The binder covered a broad surface on the bacterial UPF0102 protein A3H42_05020: one face of a helix, the edge of a neighboring strand, and the loop at the start of the chain.

Target sequence: MSSKWSANVKLCRNKIVGKMGEDMGAEYLKTNGFRVLERNFRTRFGEIDIVAQKGREYFFVEVKTRTQTDFGSSLESLPFFRINRLKKMALFYVQKKKIPDSFMHLSLLGIDGSGVQQQITFLPDIVE

The starting design, a 78-residue minibinder: PSEEEKKKLIEEIKKELEKEGYEVNIKEIPAEDPEDEDNGGILVIVRGKGKKMYEGFFFPIKNVAEDKEKVVEIILNQ

A model of the two together, with the target as the first chain:
């Protein structure tokens, strides 16, 4: 039984894990009633992993994965520079798409686990 | 596993979890590298009775094909 589960999953490479993580994040959000508006939306400050909407609220989502060797949750606070960059990208998106008055959320979607299985958790607001 | 085999595995997992009272949605997640199909899998999205939020569990398709009962067991023992 113990050898039936392959640890030979390539999810631990940053680039590969990123796309699969974004795919998983998008499907999770859709199932939870969010409308996914964008994937990998480019700004001059970087790319927004996922832009989602629920009602009049917009969610600018960073997808983060953790490997087996990491301690703690993927929902740990992001460094300030990551939060600030996500905020700049969110403001750019709102301006470019000419979105009227709306509630903006800076969100974190964490994917935790080994190559045997992964679990998704979602934090809608990483700042107050 | 073939597309038909995947559909059968997915349906069986869904039915077992629904039998235990979960709302279940299962999505195929393709491999990022098309030449490495073993890296793709299924995302099992579940909500227990009375819960407002779904939980998501990703399983490589290779592991699902080897032991689909383990998929159900892992989710039930959360």
């Amino acid at each position: 039984m113990s050898s039936k589960w392959s640890a030979n999953v390539k999810l631990c490479r940053n680039k590969i894990v990123g796309k699969m993580g974004e795919d998983m994040g998008a499907e999770y959000l859709k199932t939870n009633g969010f409308r996914v508006l964008e994937r990998n939306f480019r700004t001059r400050f970087g790319e927004i992993d996922i832009v989602a909407q629920k009602g009049r609220e917009y969610f600018f989502v960073e997808v983060k994965t953790r490997t087996q060797t990491d301690f703690g949750s993927s929902l740990e606070s992001l460094p300030f520079f990551r939060i600030n960059r996500l905020k700049k990208m969110a403001l750019f998106y709102v301006q470019k798409k000419k979105i009227p008055d709306s509630f903006m959320h800076l969100s974190l979607l964490g994917i935790d686990g080994s190559g045997v299985q992964q679990q998704i958790t979602f934090l809608p607001d990483i700042v107050e | 596993p073939s597309e038909e085999e995947k559909k059968k595995l997915i349906e069986e997992i869904k039915k077992e979890l629904e039998k235990e009272g979960y709302e279940v949605n299962i999505k195929e997640i393709p491999a990022e590298d098309p030449e490495d199909e073993d890296n793709g899998g299924i995302l099992v999205i579940v909500r227990g009775k009375g819960k407002k939020m779904y939980e998501g569990f990703f399983f490589p398709i290779k592991n699902v094909a080897e032991d689909k009962e383990k998929v159900v067991e892992i989710i039930l023992n959360q």

The binder's three strands lay against the target helix, with Ile29, Leu43 and Phe58 gathered around the target's Met24. Binder Gly56 and Phe58 paired backbone to backbone with the target's Ile120 and Gln118, while the binder's later helices met target Lys4 and Trp5. All structures and effects on binding here were computational predictions, not measurements.

## Variant 1: K27Y, I29M, E55L

With K27Y, I29M and E55L, predicted binding fell sharply from that of the parent sequence, meaning the best design so far. Binder Lys27 had rested against target Glu27, Ile29 against Met20, Asp23 and Met24, and Glu55 had only grazed the target. Losing a positive charge beside Glu27 may have hurt, but the variant could not be placed reliably, so its new contacts were unknown.

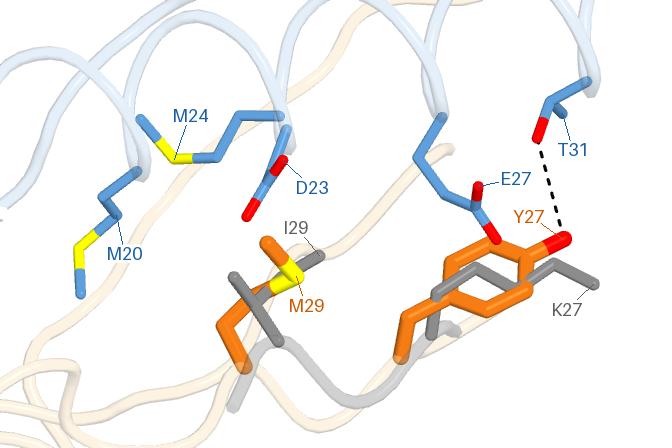
I29M and K27Y near target Met20, Asp23, Met24 and Glu27, with old side chains gray, new ones orange and target residues blue. Dashes in these pictures mark polar contacts in a single prediction; only those that persist from model to model count as bonds in the text.

## Variant 2: F58Y, N63D, D67S

Modelled binding by the F58Y, N63D and D67S variant trailed that of the parent sequence. Its position on the target was uncertain. Tyrosine added a hydroxyl to a ring that had sat against the target's greasy Met20 and Met24, aspartate put a charge beside target Trp5, and serine could not keep the salt bridge to target Lys4. Any of these might have contributed.

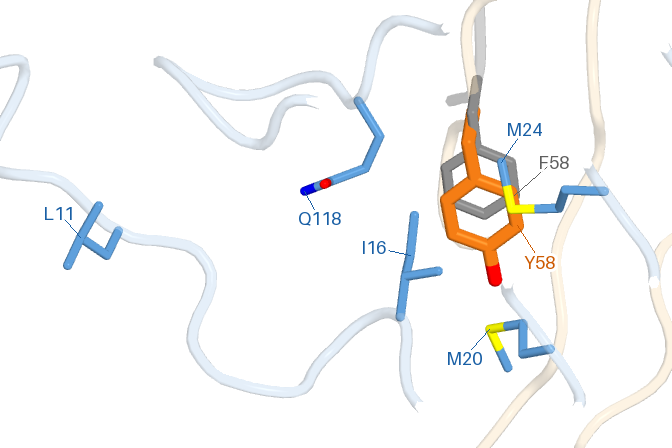
F58Y among target Leu11, Ile16, Met20, Met24 and Gln118.

## Variant 3: L43V, E66Y, K70Y

When L43V, E66Y and K70Y were introduced, predicted binding was greatly weakened. Binder Leu43 had spanned target Met24 and Ile120, while Glu66 and Lys70 had met target Lys4 and Trp5. Valine may have been too short, or the tyrosines too bulky, though no dependable arrangement emerged to check either idea.

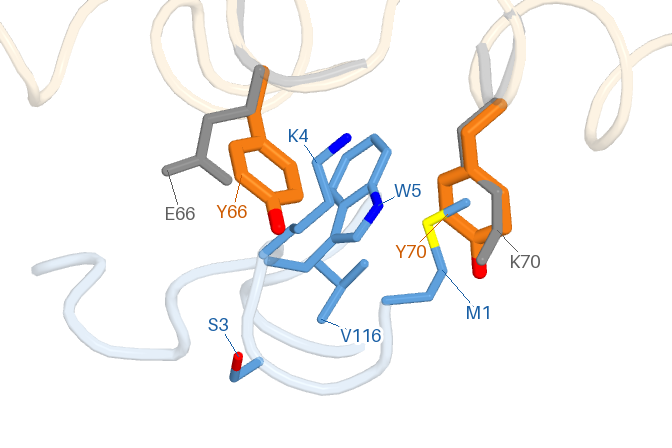
E66Y and K70Y, laid onto the earlier design's pose, near target Ser3, Lys4 and Trp5.

## Variant 4: I29D, M53H, Y54W

Relative to the parent sequence, I29D, M53H and Y54W made the computed interaction far weaker. Binder Met53 and Tyr54 had both touched target Asn32 at the end of the helix. Aspartate at 29 looked poorly suited to a target patch of methionines and negatively charged Asp23, but with the complex unresolved, that remained an inference.

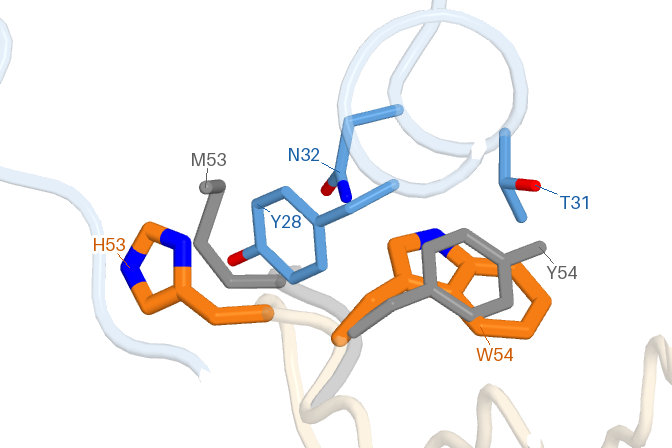
Y54W and M53H, overlaid on the earlier design's pose, beside target Tyr28, Thr31 and Asn32.

## Variant 5: E55R, F59L, D67E

For E55R, F59L and D67E, the binding prediction pointed steeply downward. The changes reversed a peripheral charge, removed the ring lying against target Trp5 and Gln117, and lengthened the salt-bridge partner of target Lys4. Lost aromatic packing was a plausible cause, although the new geometry was too uncertain to tell.

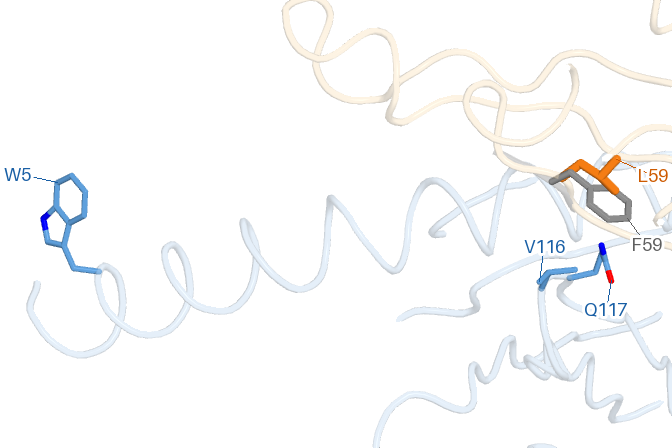
F59L beside target Trp5, Val116 and Gln117.

## Variant 6: L43F, M53F, F58M

Expected binding by the L43F, M53F and F58M variant fell far short of the parent sequence's. Binder Leu43 and Phe58 had shared target Met24, and Met53 had met target Asn32. Adding a ring at 43 while removing one at 58 may have spoiled the fit despite keeping it hydrophobic. No trustworthy placement was found.

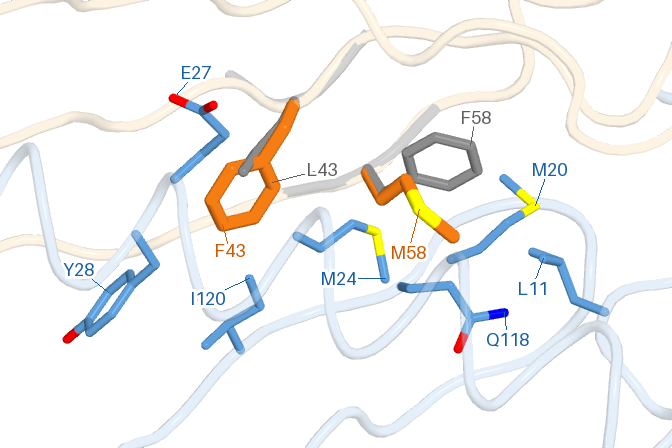
F58M and L43F, laid onto the earlier design's pose, around target Met20, Met24, Gln118 and Ile120.

## Variant 7: I45V, K62A, N63A

Introducing I45V, K62A and N63A improved predicted binding. Binder Val45 kept the contact with target Thr31, Ala63 kept Trp5, and Ala62 brushed Val9 where lysine had had no steady partner. Elsewhere, binder Asn25, Leu43 and Pro60 gained target Thr31, Glu27 and Val116, respectively, while Glu66 left Lys4. Smaller side chains may have let the binder settle differently. All three changes were carried forward.

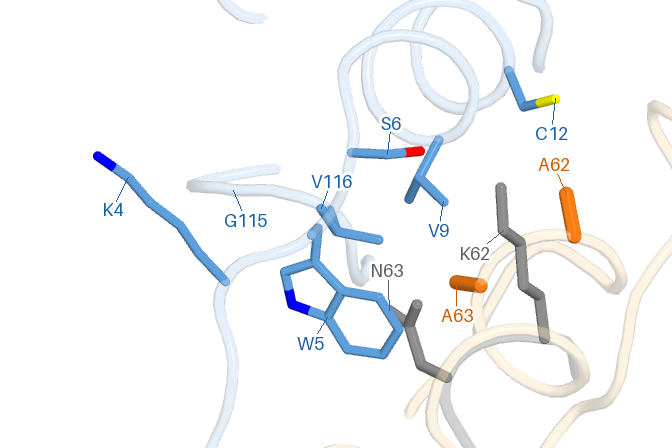
N63A and K62A near target Trp5, Val9, Cys12 and Val116.

## Variant 8: A62K, A63N, V64A

Compared with the new parent sequence, A62K, A63N and V64A made the modelled interaction much weaker. Restored Lys62 found no steady partner, Asn63 still met target Trp5, and Ala64 newly skimmed that ring. Binder Glu66 lost its hydrogen bonds to target Ser6, and Pro60 lost target Val116, suggesting that this part of the interface had shifted.

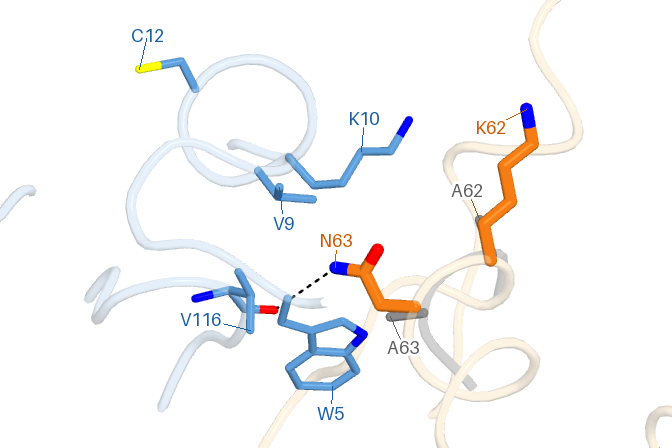
A63N and A62K near target Trp5, Val9, Lys10 and Cys12.

## Variant 9: G40A, V45L, A63N

G40A, V45L and A63N sent predicted binding sharply upward. The longer Leu45 reached target Tyr28 as well as Thr31. Where alanine had met only target Trp5, Asn63 added Leu11 and Cys12, and its amide hydrogen-bonded to the backbones of Cys12 and Val116. Binder position 40 stayed marginal, grazing target Asn14 instead of Met20. Binder Val71 regained Trp5, though contacts with target Lys15 were lost.

Since A63N also appeared in the preceding variant, its value probably depended on its neighbors. This trio entered the parent sequence.

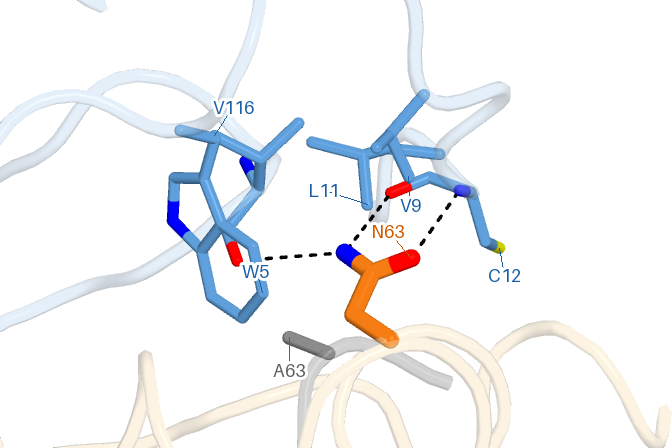
A63N among target Trp5, Leu11, Cys12 and Val116.

## Variant 10: N25D, L45M, N77A

Computed binding by the N25D, L45M and N77A variant resembled that of the parent sequence, which was retained. Met45 kept target Tyr28 and Thr31 and added Glu27, Asp25 gained a hydrogen bond to Thr31, and Ala77 remained peripheral. Methionine seemed a reasonable nonpolar substitute for leucine, but the extra contacts brought no net benefit.

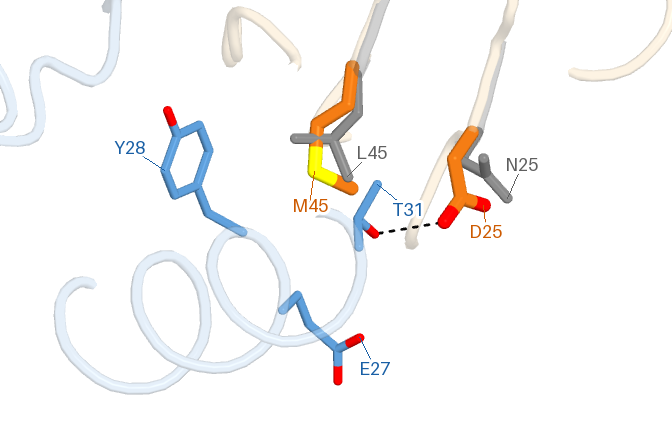
L45M and N25D beside target Glu27, Tyr28 and Thr31.

## Variant 11: F57L, F58E, P60E

Once F57L, F58E and P60E were introduced, predicted binding dropped heavily. Binder Phe57 had lain against target Gln119, Phe58 against a patch including Ile16, Met20 and Met24, and Pro60 against Cys12, Asn14 and Val116. Burying carboxylates there would probably be costly, though the variant's own contacts could not be established.

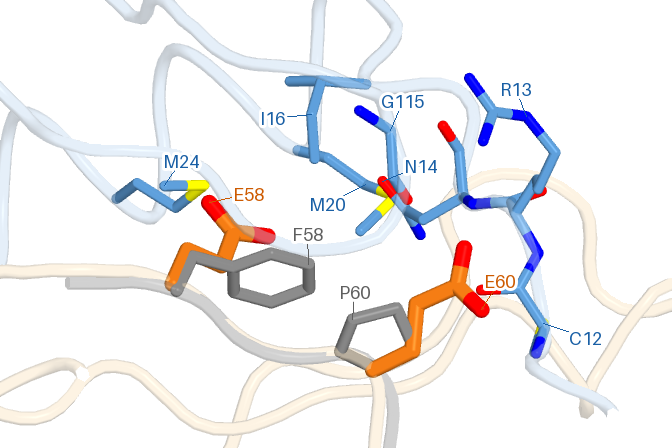
F58E and P60E, overlaid on the earlier design's pose, near target Cys12, Asn14, Ile16, Met20 and Met24.

## Variant 12: L45H, E66W, E73Y

Against the parent sequence, L45H, E66W and E73Y made the expected interaction far weaker. His45 kept leucine's partners and even hydrogen-bonded to target Thr31. However, Trp66 lost target Val9, Tyr73 lost the hydrogen bond to target Ser3, and binder Phe59 came off target Trp5. The large rings may have disturbed the fit against the target's opening loop.

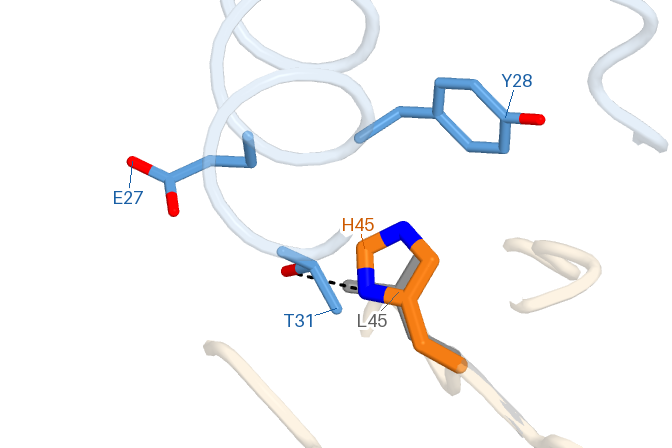
L45H beside target Glu27, Tyr28 and Thr31.

## Variant 13: I29L, A40H, E66D

With I29L, A40H and E66D, predicted binding went down. Leu29 traded target Asp23 for Met20, His40 made only glancing contact, and Asp66 kept target Val9. Binder Leu43 lost target Ile120, perhaps loosening the hydrophobic center, but the local contacts offered no clear explanation.

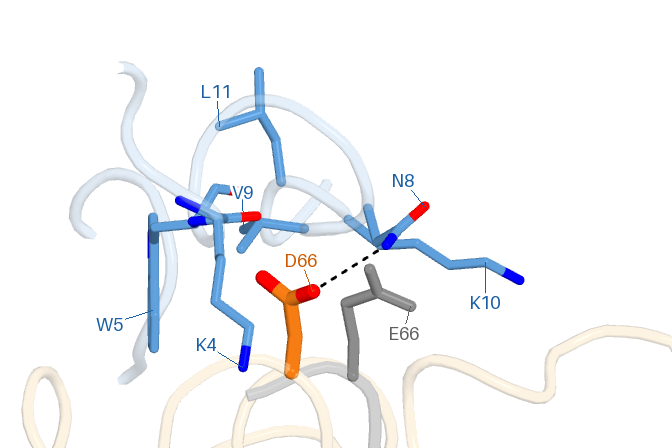
E66D near target Lys4, Trp5, Val9 and Lys10.

## Variant 14: R47K, K49P, K52E

Modelled binding by the R47K, K49P and K52E variant roughly matched that of the parent sequence, and the changes were not kept. Binder positions 47 and 49 had no steady target contact before or after, and 52 lost only a faint touch on target Asn32. Binder Pro60 also left target Val116, suggesting that this contact was dispensable.

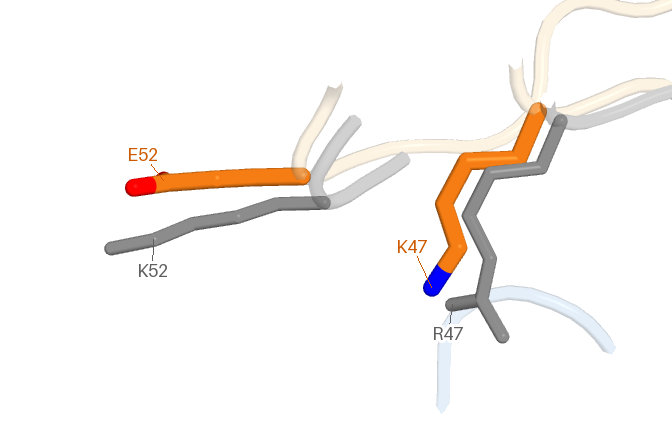
K52E and R47K, with no target residue close enough to draw.

## Variant 15: I29W, A62M, K70E

Putting I29W, A62M and K70E into the parent sequence weakened predicted binding. Trp29 covered more of the target helix, adding Met20 and Glu27, but binder Leu43 lost target Ile120 and binder Glu32 sat near the like-charged target Asp23. Met62 had no steady partner, and Glu70 could not donate lysine's hydrogen bond to the backbone of target Lys4. These costs may have outweighed the added packing.

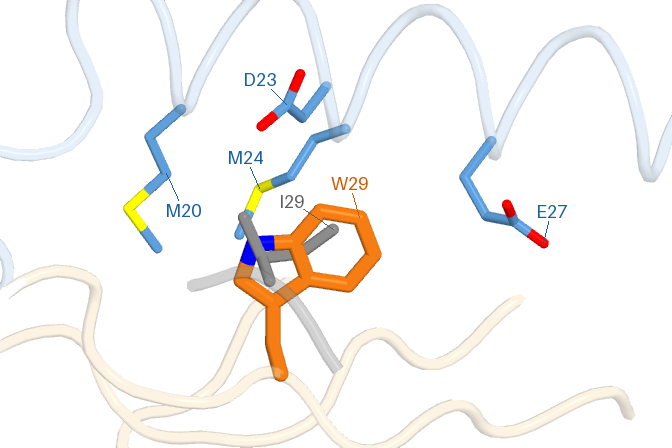
I29W against target Met20, Asp23, Met24 and Glu27.

## Variant 16: Y54R, V71W, E73S

Relative to the parent sequence, Y54R, V71W and E73S left the computed interaction much weaker. Arg54 kept target Thr31 and Asn32 and added hydrogen bonds. Trp71, though, met target Val116 instead of Trp5, binder Phe59 also lost Trp5, and the short Ser73 no longer reached target Ser3. Disrupted packing around Trp5 was a plausible cause.

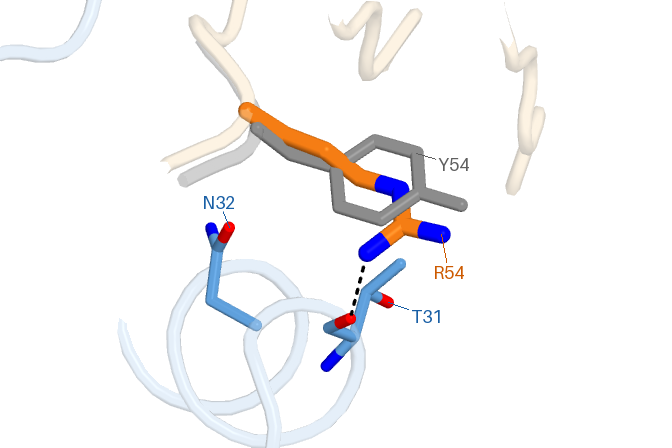
Y54R beside target Thr31 and Asn32, with the old binder laid onto the new pose.

## The resulting design

The best design was variant 9, which differed from the start by G40A, I45L and K62A. Its interface was modelled with confidence, and it was predicted to bind far better than the starting design.

Final sequence: PSEEEKKKLIEEIKKELEKEGYEVNIKEIPAEDPEDEDNAGILVLVRGKGKKMYEGFFFPIANVAEDKEKVVEIILNQ

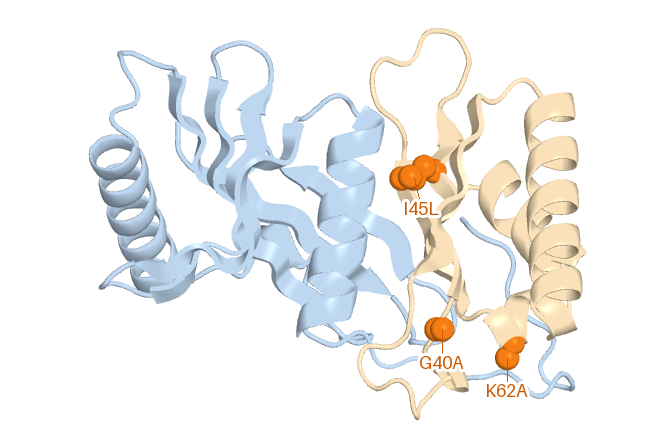
The whole final complex, with the target pale blue, the binder pale orange and side chains that differ from the start as orange spheres.

## What this target wants

Because changes always came in groups, the preferences of single positions remained inferences. The predictions favored a binder strand paired with target Gln118 and Ile120, beside a closely fitted hydrophobic surface: binder Ile29, Leu43 and Phe58 around target Met24, and leucine or methionine at 45 reaching target Tyr28 and Thr31.

Along the target's opening loop, they favored binder Phe59, Lys70, Val71 and Ile74 surrounding Trp5, a small residue at 62, and hydrogen bonds from binder Asn63, Lys70 and Glu73. Peripheral binder positions 47, 49 and 52 tolerated change. The predictions argued against acidic residues at binder positions 29, 58 and 60, against reshaping Leu43, Phe58 or Phe59, and against bulky rings at 66, 70, 71 and 73.